Designing a nanobody against a Corynebacterium PaaI family thioesterase

The target is a PaaI family thioesterase from Corynebacterium: MGIEVLEQSAGKVVARIPITGNRQFRGVLHGGAIIALGEAAGWGALIHASSFGMGAVGVDINATHHRTGLSGFATATATAIKLGRMLASYEVVVNDDGERLSTIRVTNAIIGMST

The starting nanobody, numbered sequentially rather than by an antibody scheme: QVQLVESGGGLVQPGGSLRLSCAASGSTISNKIIGWYRQAPGKQRELVAHILSDGTTYYADSVKGRFTISRDNAKNTVYLQMNSLKPEDTAVYYCNEERPVYRGGIFYLSPREDSWGQGTQVTVSS

Predicted structure:
Amino acid sequence: MGIEVLEQSAGKVVARIPITGNRQFRGVLHGGAIIALGEAAGWGALIHASSFGMGAVGVDINATHHRTGLSGFATATATAIKLGRMLASYEVVVNDDGERLSTIRVTNAIIGMST
Amino acid sequence: QVQLVESGGGLVQPGGSLRLSCAASGSTISNKIIGWYRQAPGKQRELVAHILSDGTTYYADSVKGRFTISRDNAKNTVYLQMNSLKPEDTAVYYCNEERPVYRGGIFYLSPREDSWGQGTQVTVSS
Repeated sequence: MGIEVLEQSAGKVVARIPITGNRQFRGVLHGGAIIALGEAAGWGALIHASSFGMGAVGVDINATHHRTGLSGFATATATAIKLGRMLASYEVVVNDDGERLSTIRVTNAIIGMST
Repeated sequence: QVQLVESGGGLVQPGGSLRLSCAASGSTISNKIIGWYRQAPGKQRELVAHILSDGTTYYADSVKGRFTISRDNAKNTVYLQMNSLKPEDTAVYYCNEERPVYRGGIFYLSPREDSWGQGTQVTVSS
């Protein structure tokens, strides 16, 4: 999918994807590409979990698509709503050139990693 | 690809201190996640501490409050300051780059398993 991470912290992740290479039905950005951009929250959750030596797993994602993406890049900005010991929640806003394409709510669980 | 070389190990008495160095070459480490690991005889290699690109740190419970990880970007080096050393800290210590991985729906940090160095021996003995 060609996801490029532009900023990465526990509180904020910015990622983008080219719209041209991820089109589907009627030449618009397909729902799978939007969900993949929602995973930007997972990288923020990982940074948060890493302060406990733990990992993160997505447990909920809810997306509302407002507009179609036409060209250029779709940019996701994941902003932390709450960073807890067990759950990390984010709002992810997907924009194309200042136009909001999607609003996404993502919750990740903080999990122990056995090796 | 970054090359990492461990140094600074040695023999020390209980309660003593050592400072380990993880010197990098081939690329800068300012934007990388570096972890210190240790492996005692007959045990699996375990994460001791790591430092993320944004300065976030983690310490294993067994070393928290005694060890400090830090980064010096000008020297392209990550350090592990080990204070109040105990016999159970005896191990070969390794540093490695950690990479964010998304696999099986799980986000985690993974060392580069194909790039472990020789490590540096720390022995804590009276």

Every structure and outcome here is a computer prediction, and none has been measured in a lab.

1. Changing the binder's Tyr102 to Pro, in CDR3, makes predicted affinity fall. The tyrosine hydrogen-bonds to target Glu39 and rests against both Glu39 and Trp43. Proline cannot donate that bond and restricts the backbone, either of which may matter, but the variant cannot be placed reliably on the target. The starting design remains the current lead.

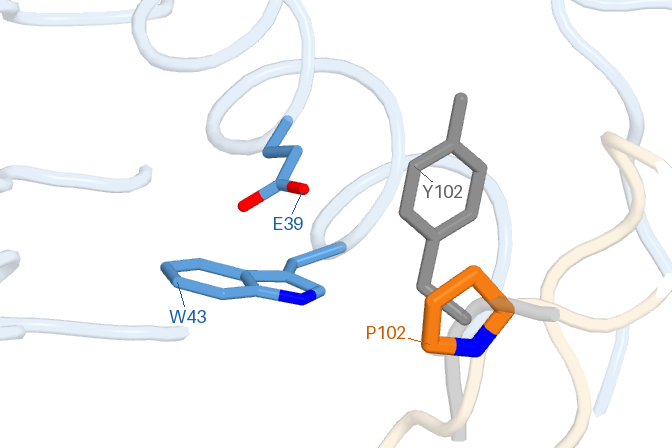
Binder Tyr102 to Pro, with the old side chain in gray, the new one in orange, and target Glu39 and Trp43 in blue. Throughout, dashed lines are the polar contacts of just the one model drawn; the text counts only contacts that most of the models share.

2. With Tyr102 to Trp, the nanobody is predicted to bind worse. Tryptophan is still aromatic, but it is larger and lacks the hydroxyl, so it may be a poorer partner for target Glu39. The modelled complex is too uncertain to confirm this.

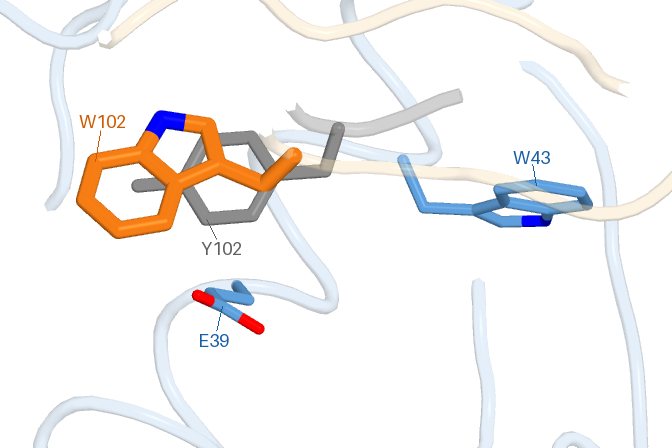
Binder Tyr102 to Trp beside target Glu39 and Trp43.

3. This step combines Tyr58 to Phe in CDR2 with Tyr108 to Arg in CDR3, and computed binding goes down. In the current lead, Tyr58 lies against target Ser51, Phe52 and Gly53, while Tyr108 meets target Met113. One change removes a hydroxyl and the other puts a charge by a nonpolar side chain. Their effects cannot be separated, and the new contacts are uncertain.

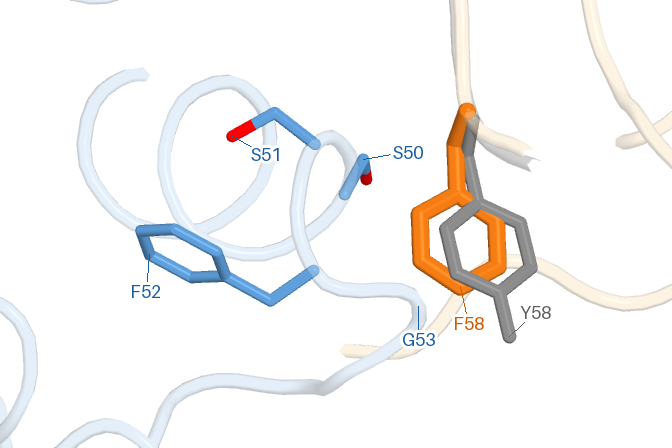
Binder Tyr58 to Phe, overlaid on the earlier design's pose, with target Ser51, Phe52 and Gly53.

4. Phe107 to Tyr, in CDR3, is predicted to be deleterious. The phenylalanine sits among target Gly42, Trp43, Leu46 and Ala56, and its backbone hydrogen-bonds to that of Ala56. A hydroxyl may be costly in this largely nonpolar pocket, though there is no dependable structure of the variant to check.

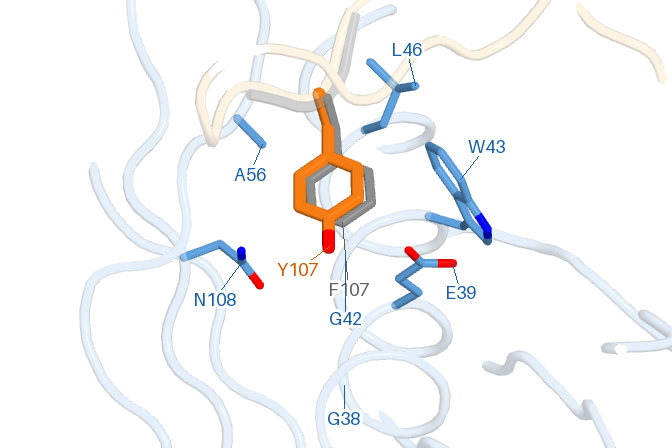
Binder Phe107 to Tyr among target Gly42, Trp43, Leu46 and Ala56.

5. When Gly105 to Val and Tyr108 to Trp are made together in CDR3, predicted affinity falls. The glycine only grazes target Ala56, Val57 and Gly58. Branched valine could strain the loop, or tryptophan could fit poorly against target Met113. With the binding geometry unresolved, neither can be singled out.

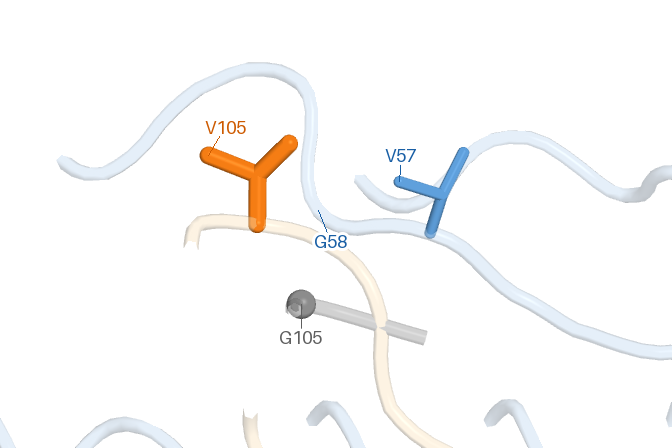
Binder Gly105 to Val near target Val57 and Gly58.

6. The binder's Tyr108 to Gln, made alone, lowers computed binding. The variant has no trustworthy placement, but polar glutamine plausibly covers target Met113 less well than an aromatic ring, a common partner for methionine.

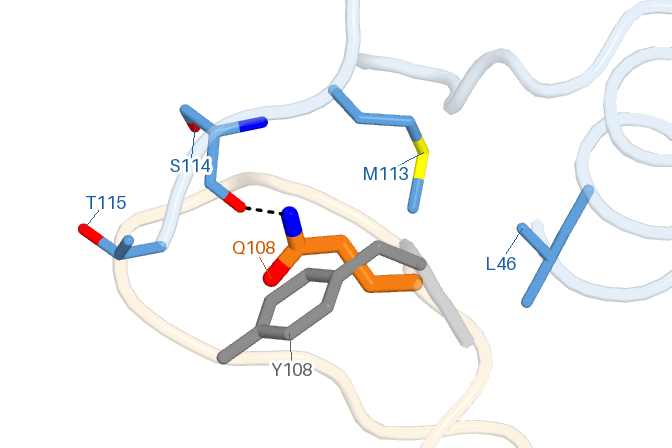
Binder Tyr108 to Gln with target Leu46 and Met113.

7. The CDR3 pair Ile106 to Gly and Phe107 to Met is predicted to be deleterious. The isoleucine contacts target Val57, Ile111 and Met113, and glycine has no side chain to offer them. Methionine replaces the neighbouring flat ring with a flexible chain. Lost hydrophobic packing is a reasonable guess, although the new arrangement is unclear.

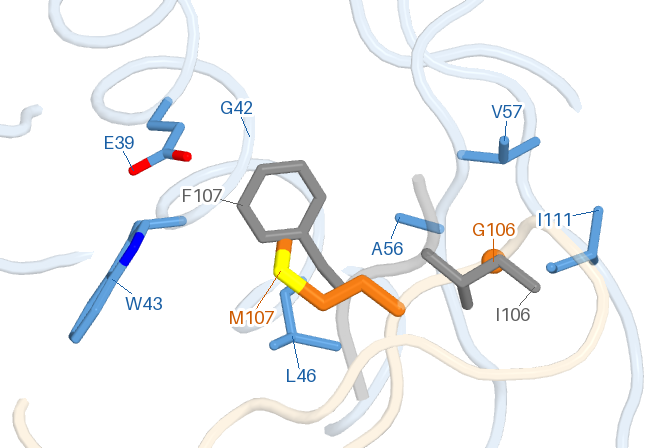
Binder Ile106 to Gly and Phe107 to Met, with target Trp43, Leu46, Val57 and Ile111.

8. With the binder's Tyr102 to Arg, predicted affinity rises sharply. The hydrogen bond to target Glu39 gives way to a salt bridge, and contact with Trp43 is kept. Arginine offers a positive tip to the carboxylate and a long stem to the ring, and the charge probably explains its advantage over tyrosine, tryptophan and proline. Elsewhere, binder His50 settles against target Ser50, while binder Ile106 loses target Ile111. This variant becomes the current lead.

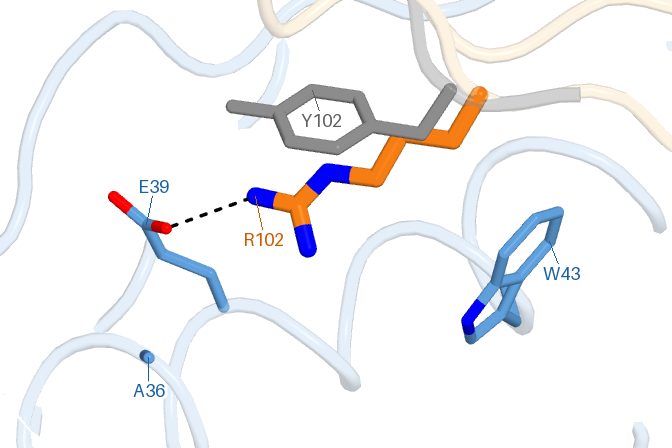
Binder Tyr102 to Arg with target Ala36, Glu39 and Trp43.

9. Thr56 to Tyr and Thr57 to Ser, both in CDR2, send computed binding far down. The first threonine rests on target Ser51, which the second only brushes. A large ring may not fit where a small side chain sat, but the changes are not tested separately and the variant's position is unreliable. Both are dropped.

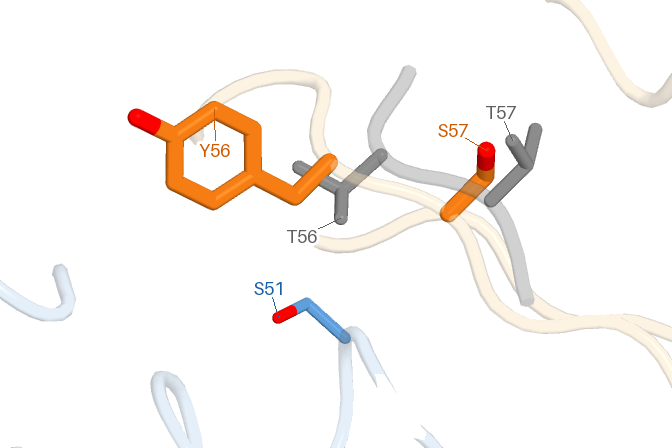
Binder Thr56 to Tyr and Thr57 to Ser beside target Ser51.

10. A nanobody carrying Thr57 to Ile and Gly105 to Ser is predicted to bind better. Isoleucine, like threonine, scarcely reaches target Ser51. Serine keeps the backbone hydrogen bond that glycine now makes to target Gly58, and binder Phe107 loses its packing against target Ala56. These contacts do not explain the gain. Both changes enter the current lead.

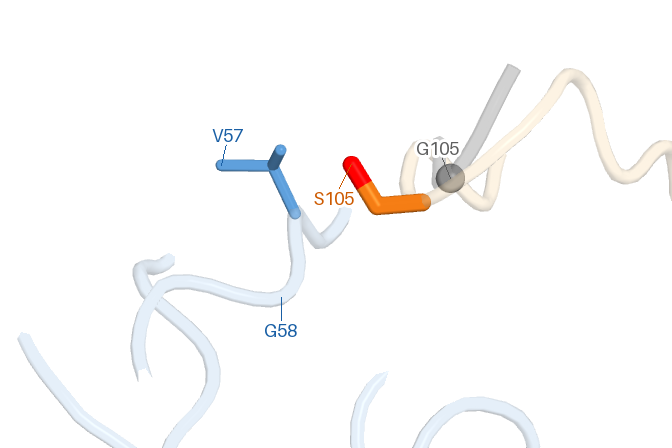
Binder Gly105 to Ser next to target Val57 and Gly58.

11. Thr28 to Ser in CDR1, together with Leu109 to Phe in CDR3, makes predicted affinity fall. Neither residue at binder position 28 touches the target consistently. The leucine contacts target Leu46, whereas phenylalanine reaches both Leu46 and Ser50. That makes position 109 the likelier cause, though this step alone cannot show it.

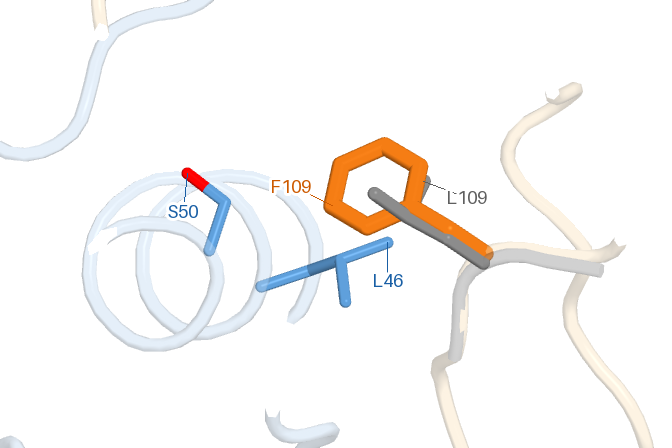
Binder Leu109 to Phe with target Leu46 and Ser50.

12. On its own, the binder's Leu109 to Phe is predicted to be deleterious, so it could account for the previous loss. The ring again meets target Leu46 and Ser50, and binder Phe107 regains its packing with target Ala56. More contact need not mean a better fit, and leucine's smaller shape may suit this helix surface better. Leu109 stays.

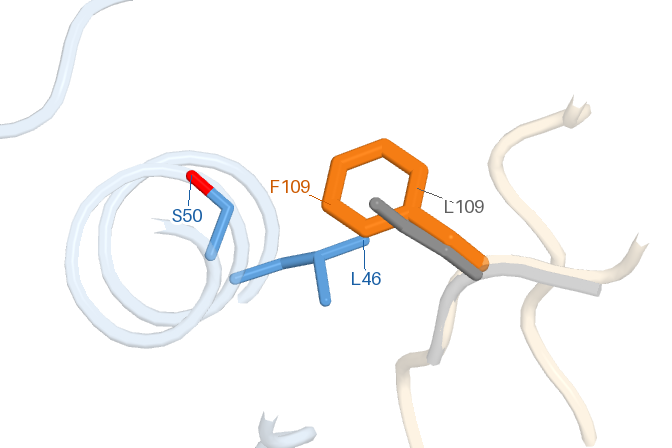
Binder Leu109 to Phe as a single change, beside target Leu46 and Ser50.

13. Ser105 to Leu in the binder is predicted to be about neutral. The backbone hydrogen bond to target Gly58 persists, and leucine adds packing against the same residue. This position seems to work mainly through its backbone, which different side chains can preserve. The current lead keeps serine.

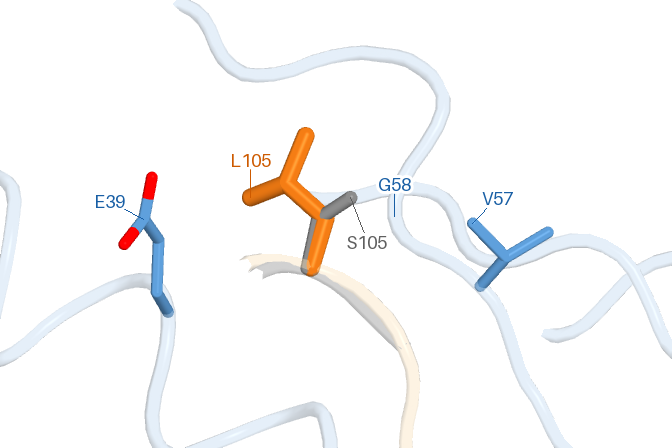
Binder Ser105 to Leu with target Glu39, Val57 and Gly58.

14. Computed binding goes down when the binder takes Ser105 to Gly along with Leu109 to Phe. Glycine retains the backbone bond to target Gly58, phenylalanine lies against target Leu46 and Ser50, and binder Phe107 again packs with target Ala56. The result resembles step 12, so restoring glycine does not offset the phenylalanine, and the pair is discarded.

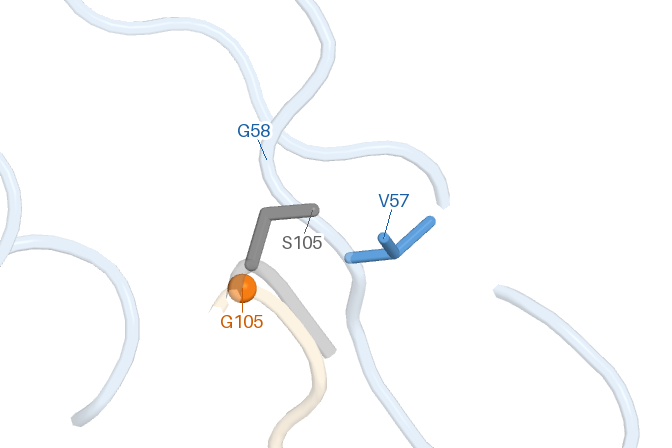
Binder Ser105 to Gly near target Val57 and Gly58.

15. Pro100 to Met with Ser105 to Gly, both in CDR3, is predicted to be beneficial. Proline touches only target Trp43, while the longer, flexible methionine spreads across Gln8, Trp43, Leu46 and Ile47. Glycine keeps the backbone bond to target Gly58. Binder Phe107 recovers its packing with target Ala56, and binder His50 loses its packing with target Ser50. Methionine's coverage of a mostly hydrophobic patch is a plausible cause, but it is not tested alone. The pair is carried into the current lead.

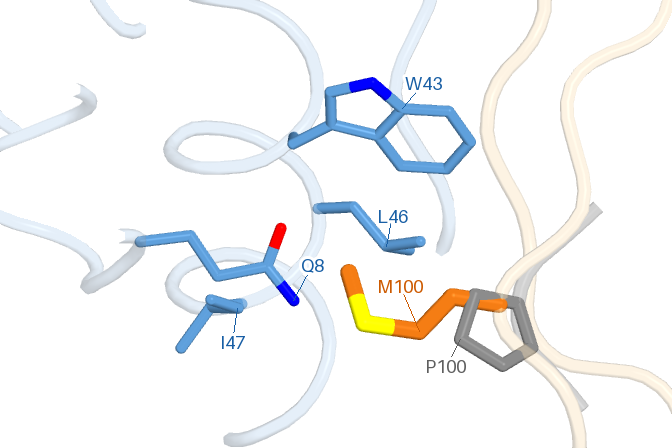
Binder Pro100 to Met among target Gln8, Trp43, Leu46 and Ile47.

16. With Leu52 to Gly in CDR2 and Phe107 to Leu in CDR3, the nanobody is predicted to bind much worse. Glycine gives up contact with target Ile47 and Ser50. The new leucine keeps target Gly42, Leu46 and the backbone bond to Ala56, but no longer packs against Trp43 or Ala56. Binder Arg102 also loses target Trp43, and binder Gly105 its bond to target Gly58. New contacts from binder His50 and Asp54 to target Ser50 and Ser9, respectively, apparently cannot make up for shrinking two hydrophobic side chains. The current lead stands.

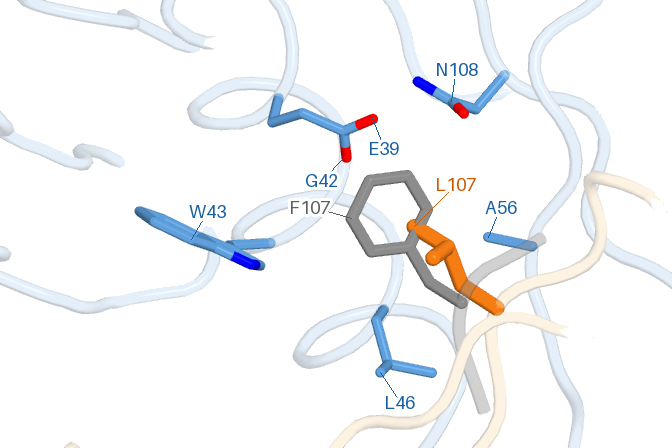
Binder Phe107 to Leu with target Gly42, Trp43, Leu46 and Ala56.

17. The binder changes Met100 to Pro and Phe107 to Tyr make predicted affinity fall steeply. Proline again reaches only target Trp43. Tyrosine keeps the pocket contacts and adds target Glu39. Binder Arg102 and Ile106 gain packing with target Glu39 and Ile111, respectively, but binder Gly105 loses its backbone bond to target Gly58. Steps 4 and 15 suggest that both changes may contribute, and neither is kept.

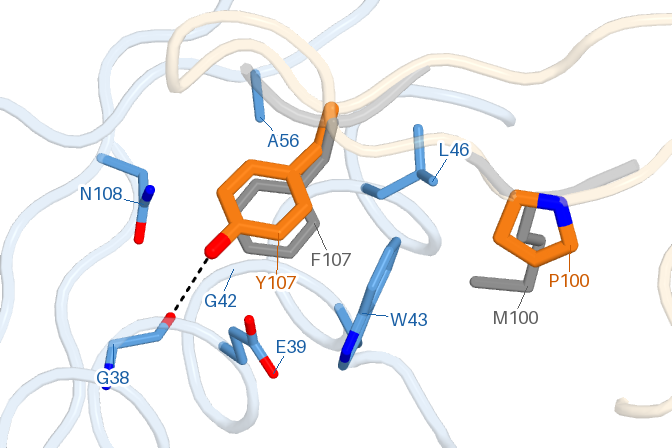
Binder Met100 to Pro and Phe107 to Tyr, with target Glu39, Trp43, Leu46 and Ala56.

The best design is the one from step 15. It differs from the start by Thr57 to Ile, Pro100 to Met and Tyr102 to Arg, with position 105 back at glycine. Its interface is modelled confidently, and it is predicted to bind far better than the starting nanobody.

Final sequence: QVQLVESGGGLVQPGGSLRLSCAASGSTISNKIIGWYRQAPGKQRELVAHILSDGTIYYADSVKGRFTISRDNAKNTVYLQMNSLKPEDTAVYYCNEERMVRRGGIFYLSPREDSWGQGTQVTVSS

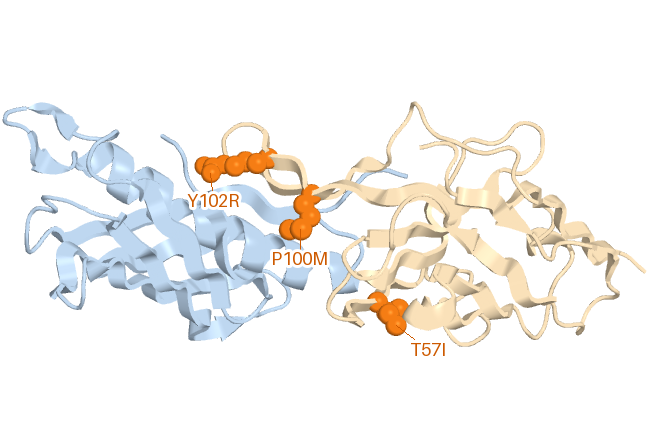
The final complex, with the target in pale blue, the binder in pale orange and side chains that differ from the start as orange spheres.

The predictions favor a binder whose CDR3 gathers around target Glu39, Trp43 and Leu46. The clearest preference is for a long, positive arginine at binder position 102, paired with target Glu39. Around it they favor nonpolar side chains: Phe107 in the pocket by target Gly42, Leu109 on target Leu46, and probably Met100 across target Trp43 and Ile47. Binder Ile106 and the ring of Tyr108 cover target Val57 and Met113. The backbones of binder positions 105 and 107 bond to target Gly58 and Ala56, and glycine, serine and leucine all support the bond from 105.

In CDR2, binder His50 hydrogen-bonds to the backbone of target Ser50, while binder Leu52, Thr56 and Tyr58 lie along the target between Ile47 and Gly53. Binder Ile57 has no evident role.

The predictions disfavor proline or tryptophan at binder position 102, tyrosine at 107, glutamine at 108 and phenylalanine at 109. Paired changes also caution, less firmly, against shrinking positions 52, 106 and 107 or enlarging position 56.